# Reading a nanobody interface on an HTH Mu-type domain

A tryptophan in a loop of the target lies against the nanobody's CDR3, in a site that mixes acidic and hydrophobic side chains. The target is an HTH Mu-type domain-containing protein from Pseudoalteromonas. Every structure here is computed, and every verdict on binding comes from prediction rather than measurement.

Target sequence: MTQKARLQEIITGPEYWTLEEICNASETIFHKKDTPAAMSARWREIVDGPNLTKLKRVRKGTKNLWEYRIQAEPANDD

Starting nanobody: EVQLLESGGGEVQPGGSLRLSCAASGFPLRTYYSSWYRQAPGKQREWVSTITRGAYTTYAESVKGRFTISRDNAKNTLYLQMSSLRAEDTAVYYCATQRYVMRGGSLEPSIYWGQGTLVTVKP

Predicted complex (target, then binder):
């Protein structure tokens, strides 16, 4: 499973994730060590499409902490 | 309130097969990351396999090609199909499920464990 595929699997869903949270989840779920910088690079490589919307925002209550999400559409998506 | 009920353990000959089951209640299993772990006597618990919410599967190197994790969403049950069993596979096998929840400003895992089922591969 590629690093990009791990990122996409983690952040597809209703939750928004910081890069640090993504890396912690990758170690827990996949037993792979990833870095925030590498995951940020993989995020930029993911392309929006008719079945995939990339979302990012600053986490509530923080000044500069970005969080990321993928919303998968429509009927046959996970 | 998630409850996990494991079954399918027992004694087998080397080269034999078993299928472990983990019946979940209280939550749809498809919304959790689900794993099998095992612990041999006197050893640390080790990860065996994981199935993701999107049904992606991954395995420890020691079990690749011999074990298959699967999930039946209609029965809300996790499985581990074990084949080509060896003496070193003898252990208590645990299912575990987890999801991430916001606690104190960060996403943290919420993990639930089964009680375990014993697999013994005879010498």
């Amino acid at each position: 499973m590629t690093q990009k595929a791990r990122l996409q699997e983690i952040i597809t869903g209703p939750e928004y994730w910081t890069l640090e949270e993504i890396c912690n989840a990758s170690e827990t779920i996949f037993h792979k060590k990833d870095t925030p910088a590498a995951m940020s690079a993989r995020w930029r490589e993911i392309v929006d499409g008719p079945n995939l919307t990339k979302l990012k925002r600053v986490r509530k209550g923080t000044k500069n902490l970005w969080e990321y999400r993928i919303q998968a559409e429509p009927a046959n998506d996970d | 309130e998630v409850q996990l009920l494991e079954s399918g353990g027992g004694e087998v000959q080397p080269g034999g097969s078993l299928r472990l089951s983990c019946a979940a209640s209280g939550f749809p299993l498809r919304t959790y990351y689900s794993s099998w772990y095992r612990q041999a006597p006197g050893k640390q618990r080790e990860w065996v396999s994981t199935i993701t919410r999107g049904a992606y599967t991954t395995y420890a190197e020691s079990v690749k090609g011999r074990f298959t994790i699967s999930r039946d969403n209609a029965k809300n049950t996790l499985y581990l199909q074990m084949s080509s069993l060896r003496a070193e596979d003898t252990a208590v096998y645990y299912c575990a499920t987890q999801r991430y929840v916001m606690r104190g400003g960060s996403l943290e895992p919420s993990i639930y464990w089964g009680q375990g089922t014993l697999v013994t591969v005879k010498p």

Numbering runs sequentially along each chain, without an antibody scheme. At the start, the binder's CDR1 meets target I29, its CDR2 reaches M1, E9, T12, E15 and F30, and its CDR3 covers the surface around W17 and R59. Each mutant is made from the running best and compared with it.

## The three CDRs on the target surface

What happens when two binder tyrosines become methionines, in Y33M and Y56M?

Result: Predicted binding is greatly reduced. Y33 in CDR1 rests on target I29 and Y56 in CDR2 on target M1, but the mutant cannot be placed reliably. Flexible chains may be poor stand-ins for rings, though neither substitution can be blamed alone.

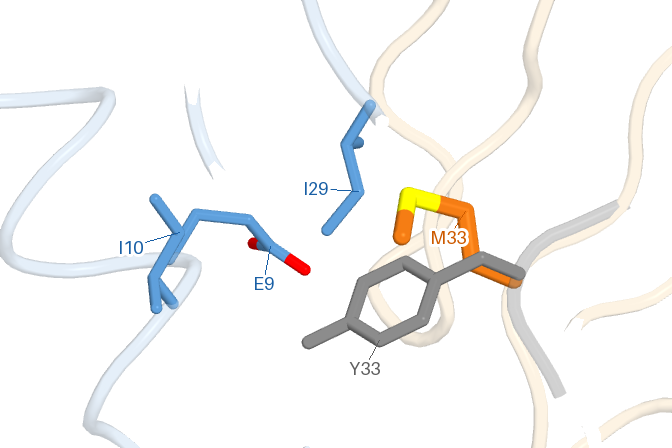
Y33M is laid onto the earlier pose near target E9, I10 and I29, with the old side chain gray, the new one orange and target residues blue. Throughout, dashed lines are the polar contacts of just the one model drawn; the description keeps to bonds found in a majority of the models.

Can CDR2 take a histidine, as in T52H?

Result: The substitution is predicted to be severely damaging. T52 hydrogen-bonds to target E9 and fits against E9 and F30. With histidine, no dependable binding arrangement emerges, perhaps because the ring is too large for that space.

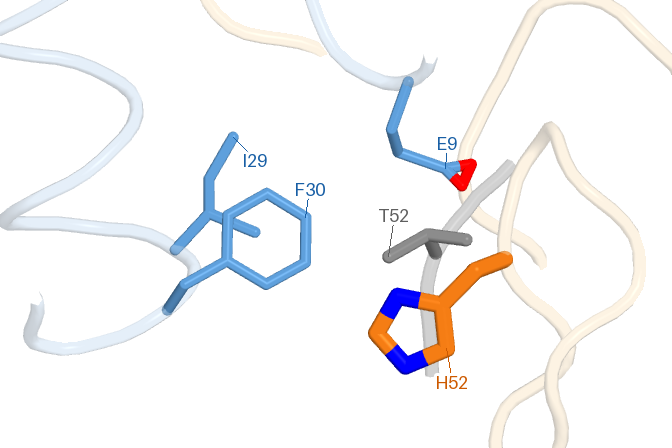
T52H is shown with target E9, I29 and F30.

How does a larger side chain fare in CDR3, with L107W?

Result: Predicted affinity decreases. Tryptophan keeps leucine's contacts with target W17 and E21, adds packing on E15 and hydrogen-bonds to the Y16 backbone. Binder Y33, T50 and R53 also gain contacts, but R53 loses its salt bridge to target E15, which may outweigh the additions.

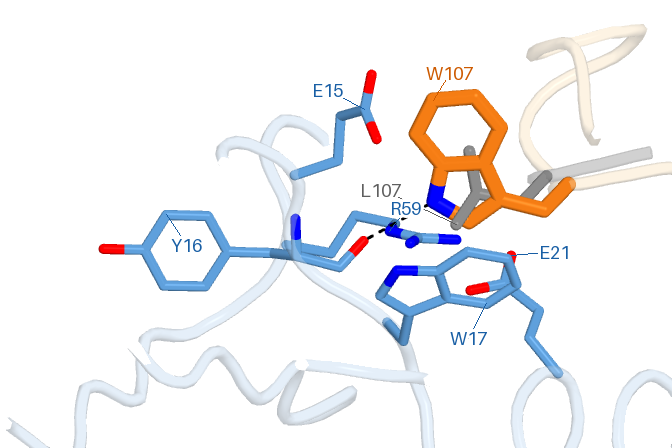
L107W is shown with target E15, Y16, W17 and E21.

What does removing a hydroxyl from CDR1 do, in Y33F?

Result: Predicted affinity is much higher, and this becomes the running best. Tyrosine touches target I29, whereas phenylalanine reaches both I10 and I29, suggesting that a wholly nonpolar ring suits these helical isoleucines. Elsewhere, binder Y37 gains a hydrogen bond to target H31, T50 gains one to the I29 backbone, and Y56 settles against E9.

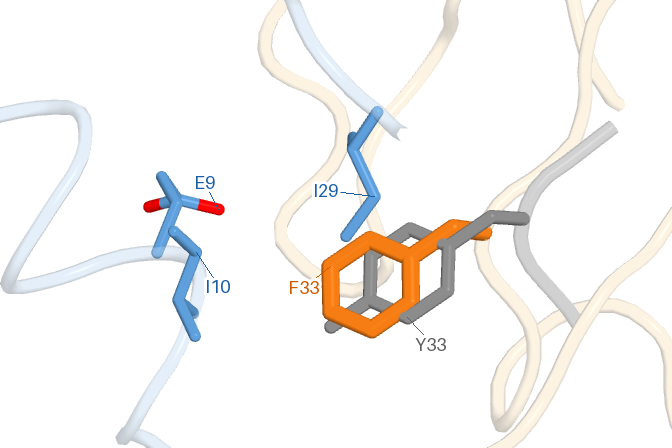
Y33F is shown with target E9, I10 and I29.

With F33 in place, what follows from shortening a CDR2 side chain through T58A?

Result: This is predicted to be advantageous, and A58 is carried forward. Threonine touches target M1 and F30, while alanine touches only F30. The contacts alone do not explain the gain.

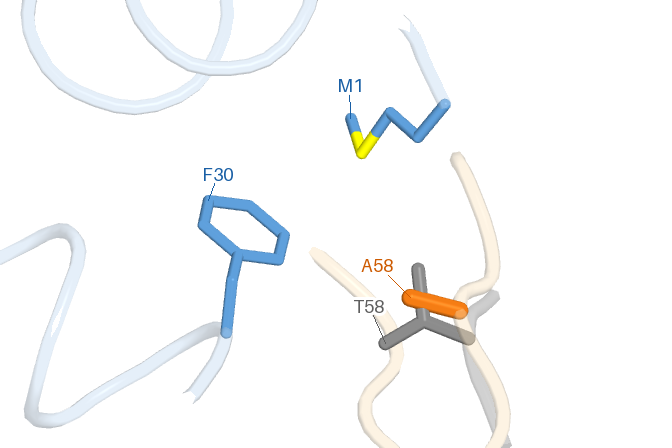
T58A is shown with target M1 and F30.

## The target loop from T12 to W17

What if two binder arginines are replaced together, by R30L and R53H?

Result: Predicted affinity falls steeply. Position 30 in CDR1 has no lasting target contact before or after. R53 in CDR2 hydrogen-bonds to the backbone of target I10 and T12 and forms a salt bridge with E15, whereas histidine only grazes E9. Binder F33, A58 and M102 also lose contacts. R53H is the likelier cause, although it is not isolated here.

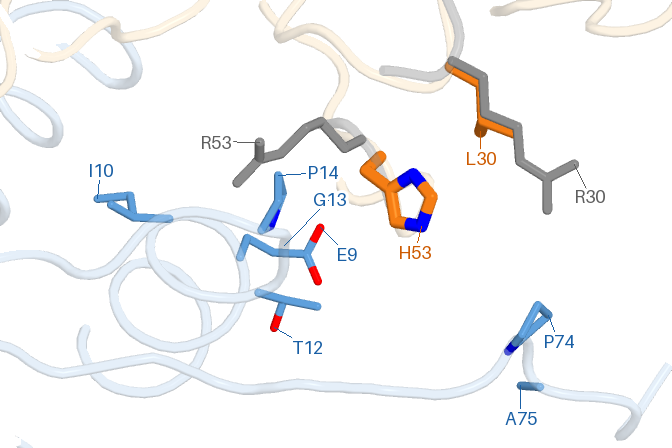
R53H and R30L are shown with target residues including E9, I10, T12 and P74.

How does a polar side chain behave in CDR3, with L107Q?

Result: Predicted binding is reduced. Glutamine retains the contacts with target W17 and E21 and bonds to the Y16 backbone, but lacks the E15 packing that leucine now has. Both glutamine and tryptophan gain that bond and fare worse, so leucine's size and nonpolar shape may matter more.

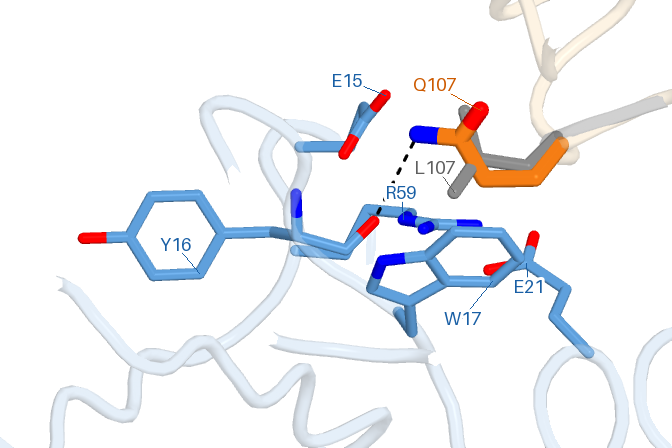
L107Q is shown with target E15, Y16, W17 and E21.

## The I10 and I29 patch and its neighbors

What comes of putting branched side chains into CDR1, with R30I and F33V?

Result: The pair is predicted to be highly damaging. The mutant has no trustworthy placement, so its contacts cannot be read. Since R30 makes no stable contact and F33 spans target I10 and I29, loss of the ring is the more plausible explanation.

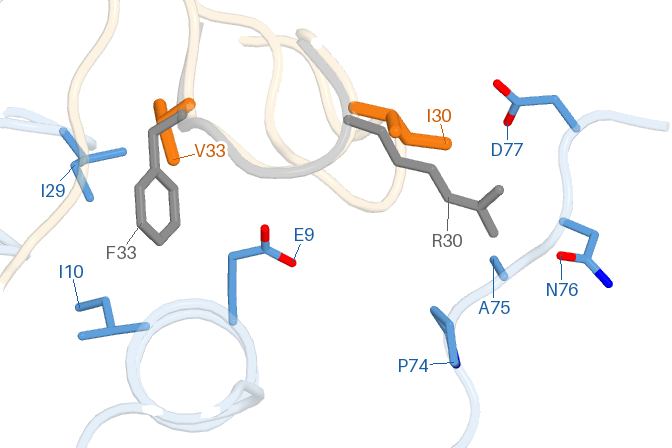
F33V and R30I are shown with target E9, I10, I29 and P74 through D77.

Does swapping a CDR2 hydroxyl for a methyl matter, in T50V?

Result: Predicted binding is essentially unchanged, and T50 stays. Threonine touches target I29 and bonds to its backbone. Valine leans on target F30 instead, while binder A58 loses its contact there. The new packing may offset these losses.

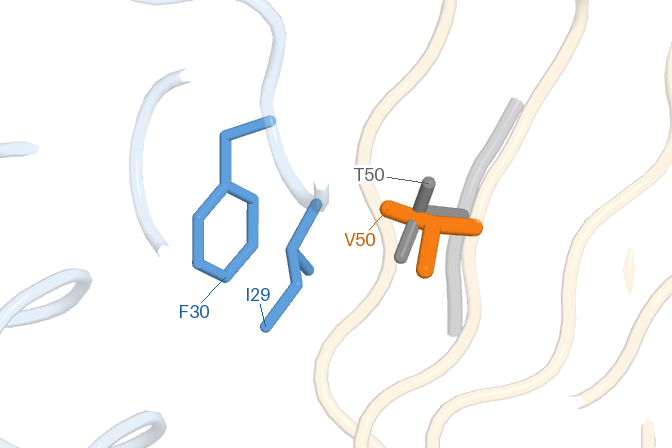
T50V is shown with target I29 and F30.

Can an aromatic ring stand in for the CDR2 arginine, in R53Y?

Result: Predicted affinity is far lower. Tyrosine merely brushes target E9 and T12, giving up the backbone hydrogen bonds and the E15 salt bridge. Binder F33 also loses target I10, and A58 loses F30. A neutral, rigid ring seems ill suited to this cluster of oxygen atoms.

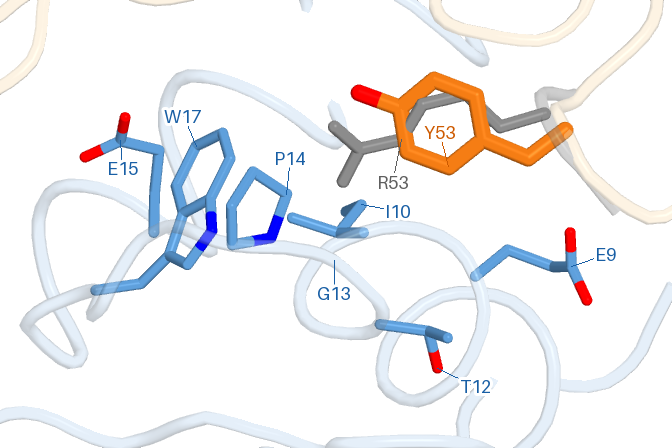
R53Y is shown with target E9, I10, T12 and E15.

What does a negative charge do in CDR1, with F33D?

Result: Predicted binding is sharply reduced. Aspartate still touches target I29, but loses I10 and sits close to the negative E9, which probably repels it. Binder R53 also gives up its bonds to target T12 and E15, gaining one to the E9 backbone.

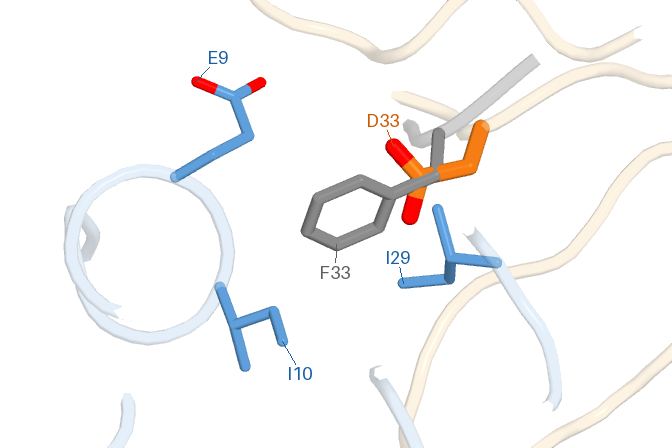
F33D is shown with target E9, I10 and I29.

How about a nonpolar side chain near the base of CDR3, in Q98L?

Result: The substitution is predicted to be tolerated, with no clear gain, and is not kept. Glutamine skims target T28 and I29, while leucine sits against I29. That closer contact appears to add little.

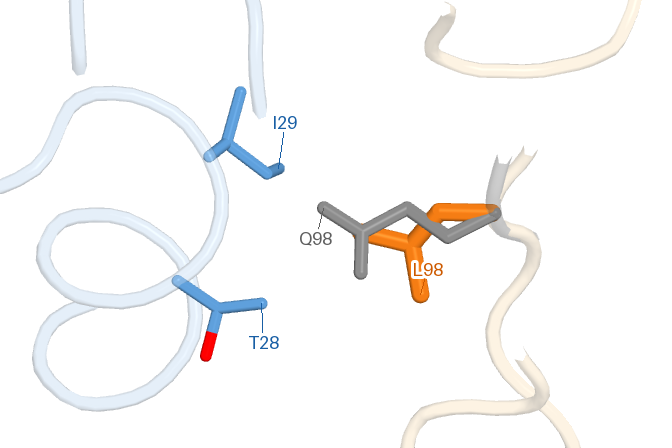
Q98L is shown with target T28 and I29.

## The acidic surface at E9 and E15

What happens when T50V and R53Y are combined in CDR2?

Result: Predicted affinity decreases greatly. V50 lies against target I29 and F30 without threonine's hydrogen bond, Y53 scarcely reaches T12, and binder Y37 loses its bond to target H31. The single mutants point to R53Y as the main cause.

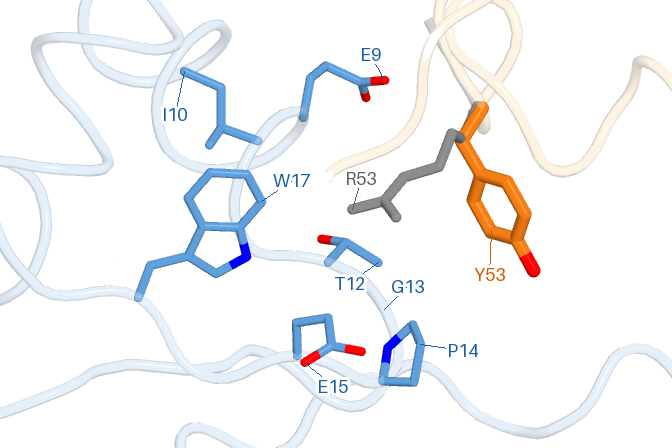
R53Y from this pair is shown with target E9, I10, T12 and E15.

How does the binder respond to F33I in CDR1 with Y56H in CDR2?

Result: Together they are predicted to be very damaging. Isoleucine keeps target I29 but misses I10, while histidine keeps M1 and E9 and adds a hydrogen bond to E9. Binder R53 loses its bond to I10, G54 its bond to E9, and M102 its contact with R59. Losing the F33 ring may unsettle the interface, but the substitutions are not separated.

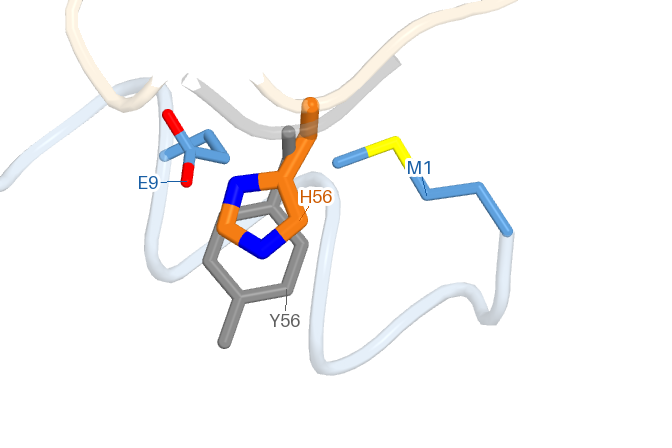
Y56H is shown with target M1 and E9.

What if the CDR2 arginine gives way to another positive residue, in R53K?

Result: Predicted affinity is much lower. Lysine keeps the bond to the target T12 backbone, but neither the I10 bond nor the E15 salt bridge. Binder Y37, A58 and M102 lose contacts too. Charge alone seems insufficient: arginine's broad guanidinium group can reach several separated partners at once.

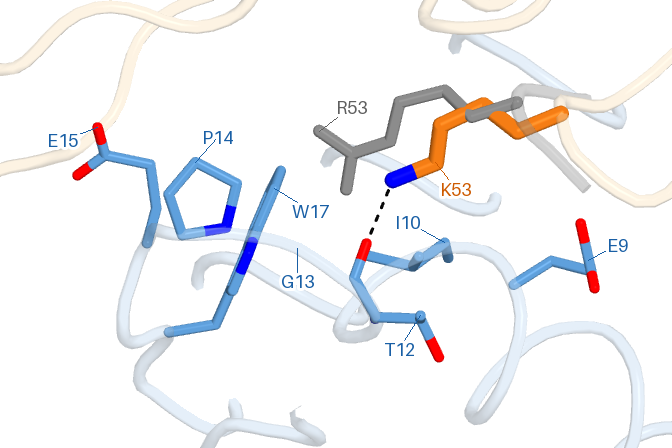
R53K is shown with target E9, I10, T12 and E15.

## The edges of the site

What does adding a side chain in CDR3 do, with G105Q?

Result: Predicted binding stays about the same, so glycine remains. The backbone hydrogen bond to target R59 persists, and glutamine adds a bond to the K60 backbone. Ordering a flexible side chain may cost about as much as that bond returns.

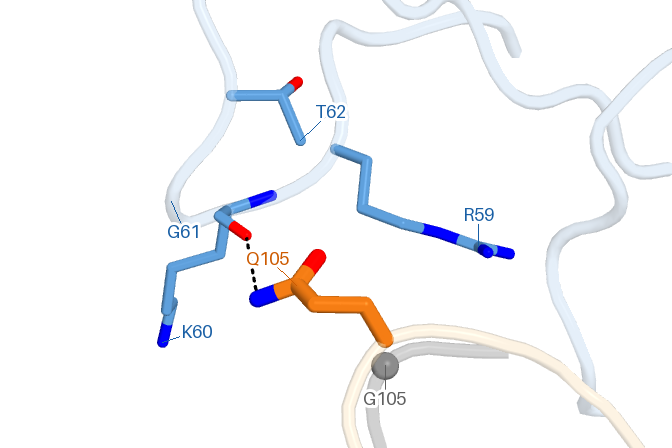
G105Q is shown with target R59, K60, G61 and T62.

How does R53H fare when its partner is R30S?

Result: Predicted affinity is lower. Serine, like R30, has no persistent target contact. Histidine rests on target E9 and T12 and bonds to the E9 backbone, but arginine's network is gone, and binder F33 loses target I10. Histidine's closer fit here may explain why the drop is smaller than with R30L.

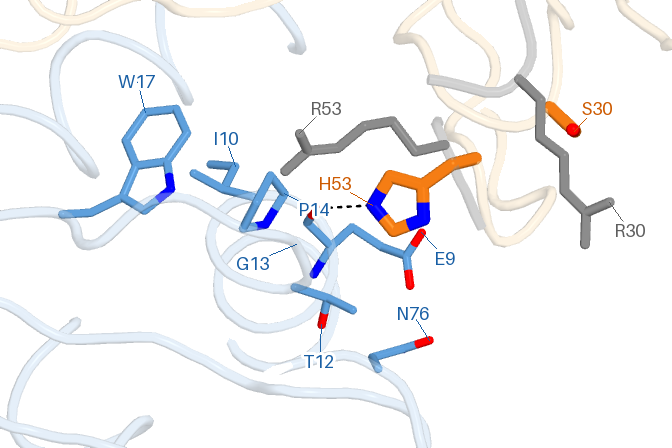
R53H and R30S are shown with target residues including E9, I10, T12 and N76.

What follows from Y56V in CDR2 together with Q98I in CDR3?

Result: Predicted binding is improved, and both substitutions join the running best. Valine contacts target M1 and E9 as tyrosine does, and isoleucine, like glutamine, only grazes T28 and I29. Binder F33 gains contact with target E9. These small differences do not clearly explain the gain, and neither substitution can take sole credit.

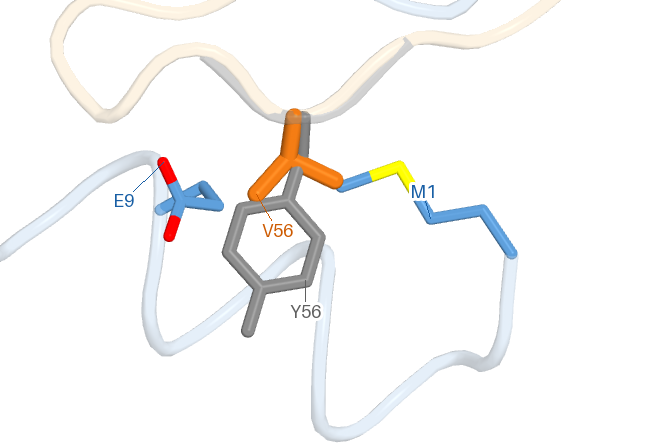
Y56V is shown with target M1 and E9.

## The whole interface

The best design overall carries Y33F, Y56V, T58A and Q98I. Its interface is modelled with confidence, and its predicted binding is greatly improved over the start.

Final nanobody: EVQLLESGGGEVQPGGSLRLSCAASGFPLRTYFSSWYRQAPGKQREWVSTITRGAVTAYAESVKGRFTISRDNAKNTLYLQMSSLRAEDTAVYYCATIRYVMRGGSLEPSIYWGQGTLVTVKP

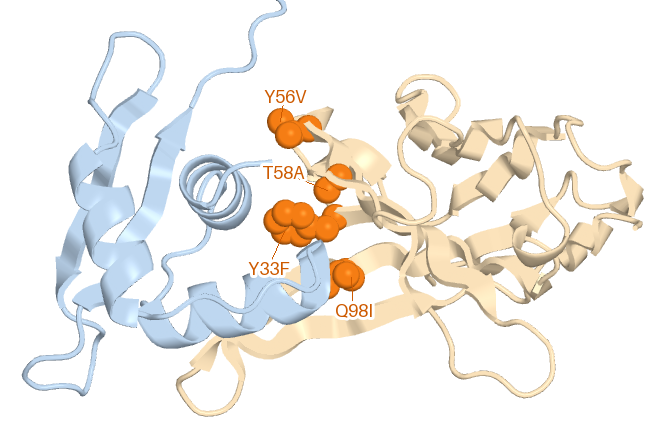
The final complex has the target in pale blue and the binder in pale orange, with side chains that differ from the start as orange spheres.

What, then, does this target want? The predictions favor phenylalanine at binder position 33 against target I10 and I29, a compact threonine at 52 beside E9 and F30, and arginine at 53 to link the I10 and T12 backbone with E15. They prefer leucine at 107 against W17, alanine over threonine at 58, and valine at 56 paired with isoleucine at 98.

Binder positions 50 and 105 tolerate the alternatives tried. Binder Y37 and W47 on target H31, G54 on E9, Y100 on W17, A25 and I29, and M102 on R59 complete the modelled interface, though their preferences are untested.

The predictions argue against a hydroxyl or negative charge at 33, and mutants with aliphatic residues there also fare poorly, albeit always with a second substitution. They disfavor histidine at 52, tryptophan or glutamine at 107, and every replacement tried at 53, even lysine. Above all, they favor preserving the fit of F33 and R53 over adding hydrogen bonds elsewhere.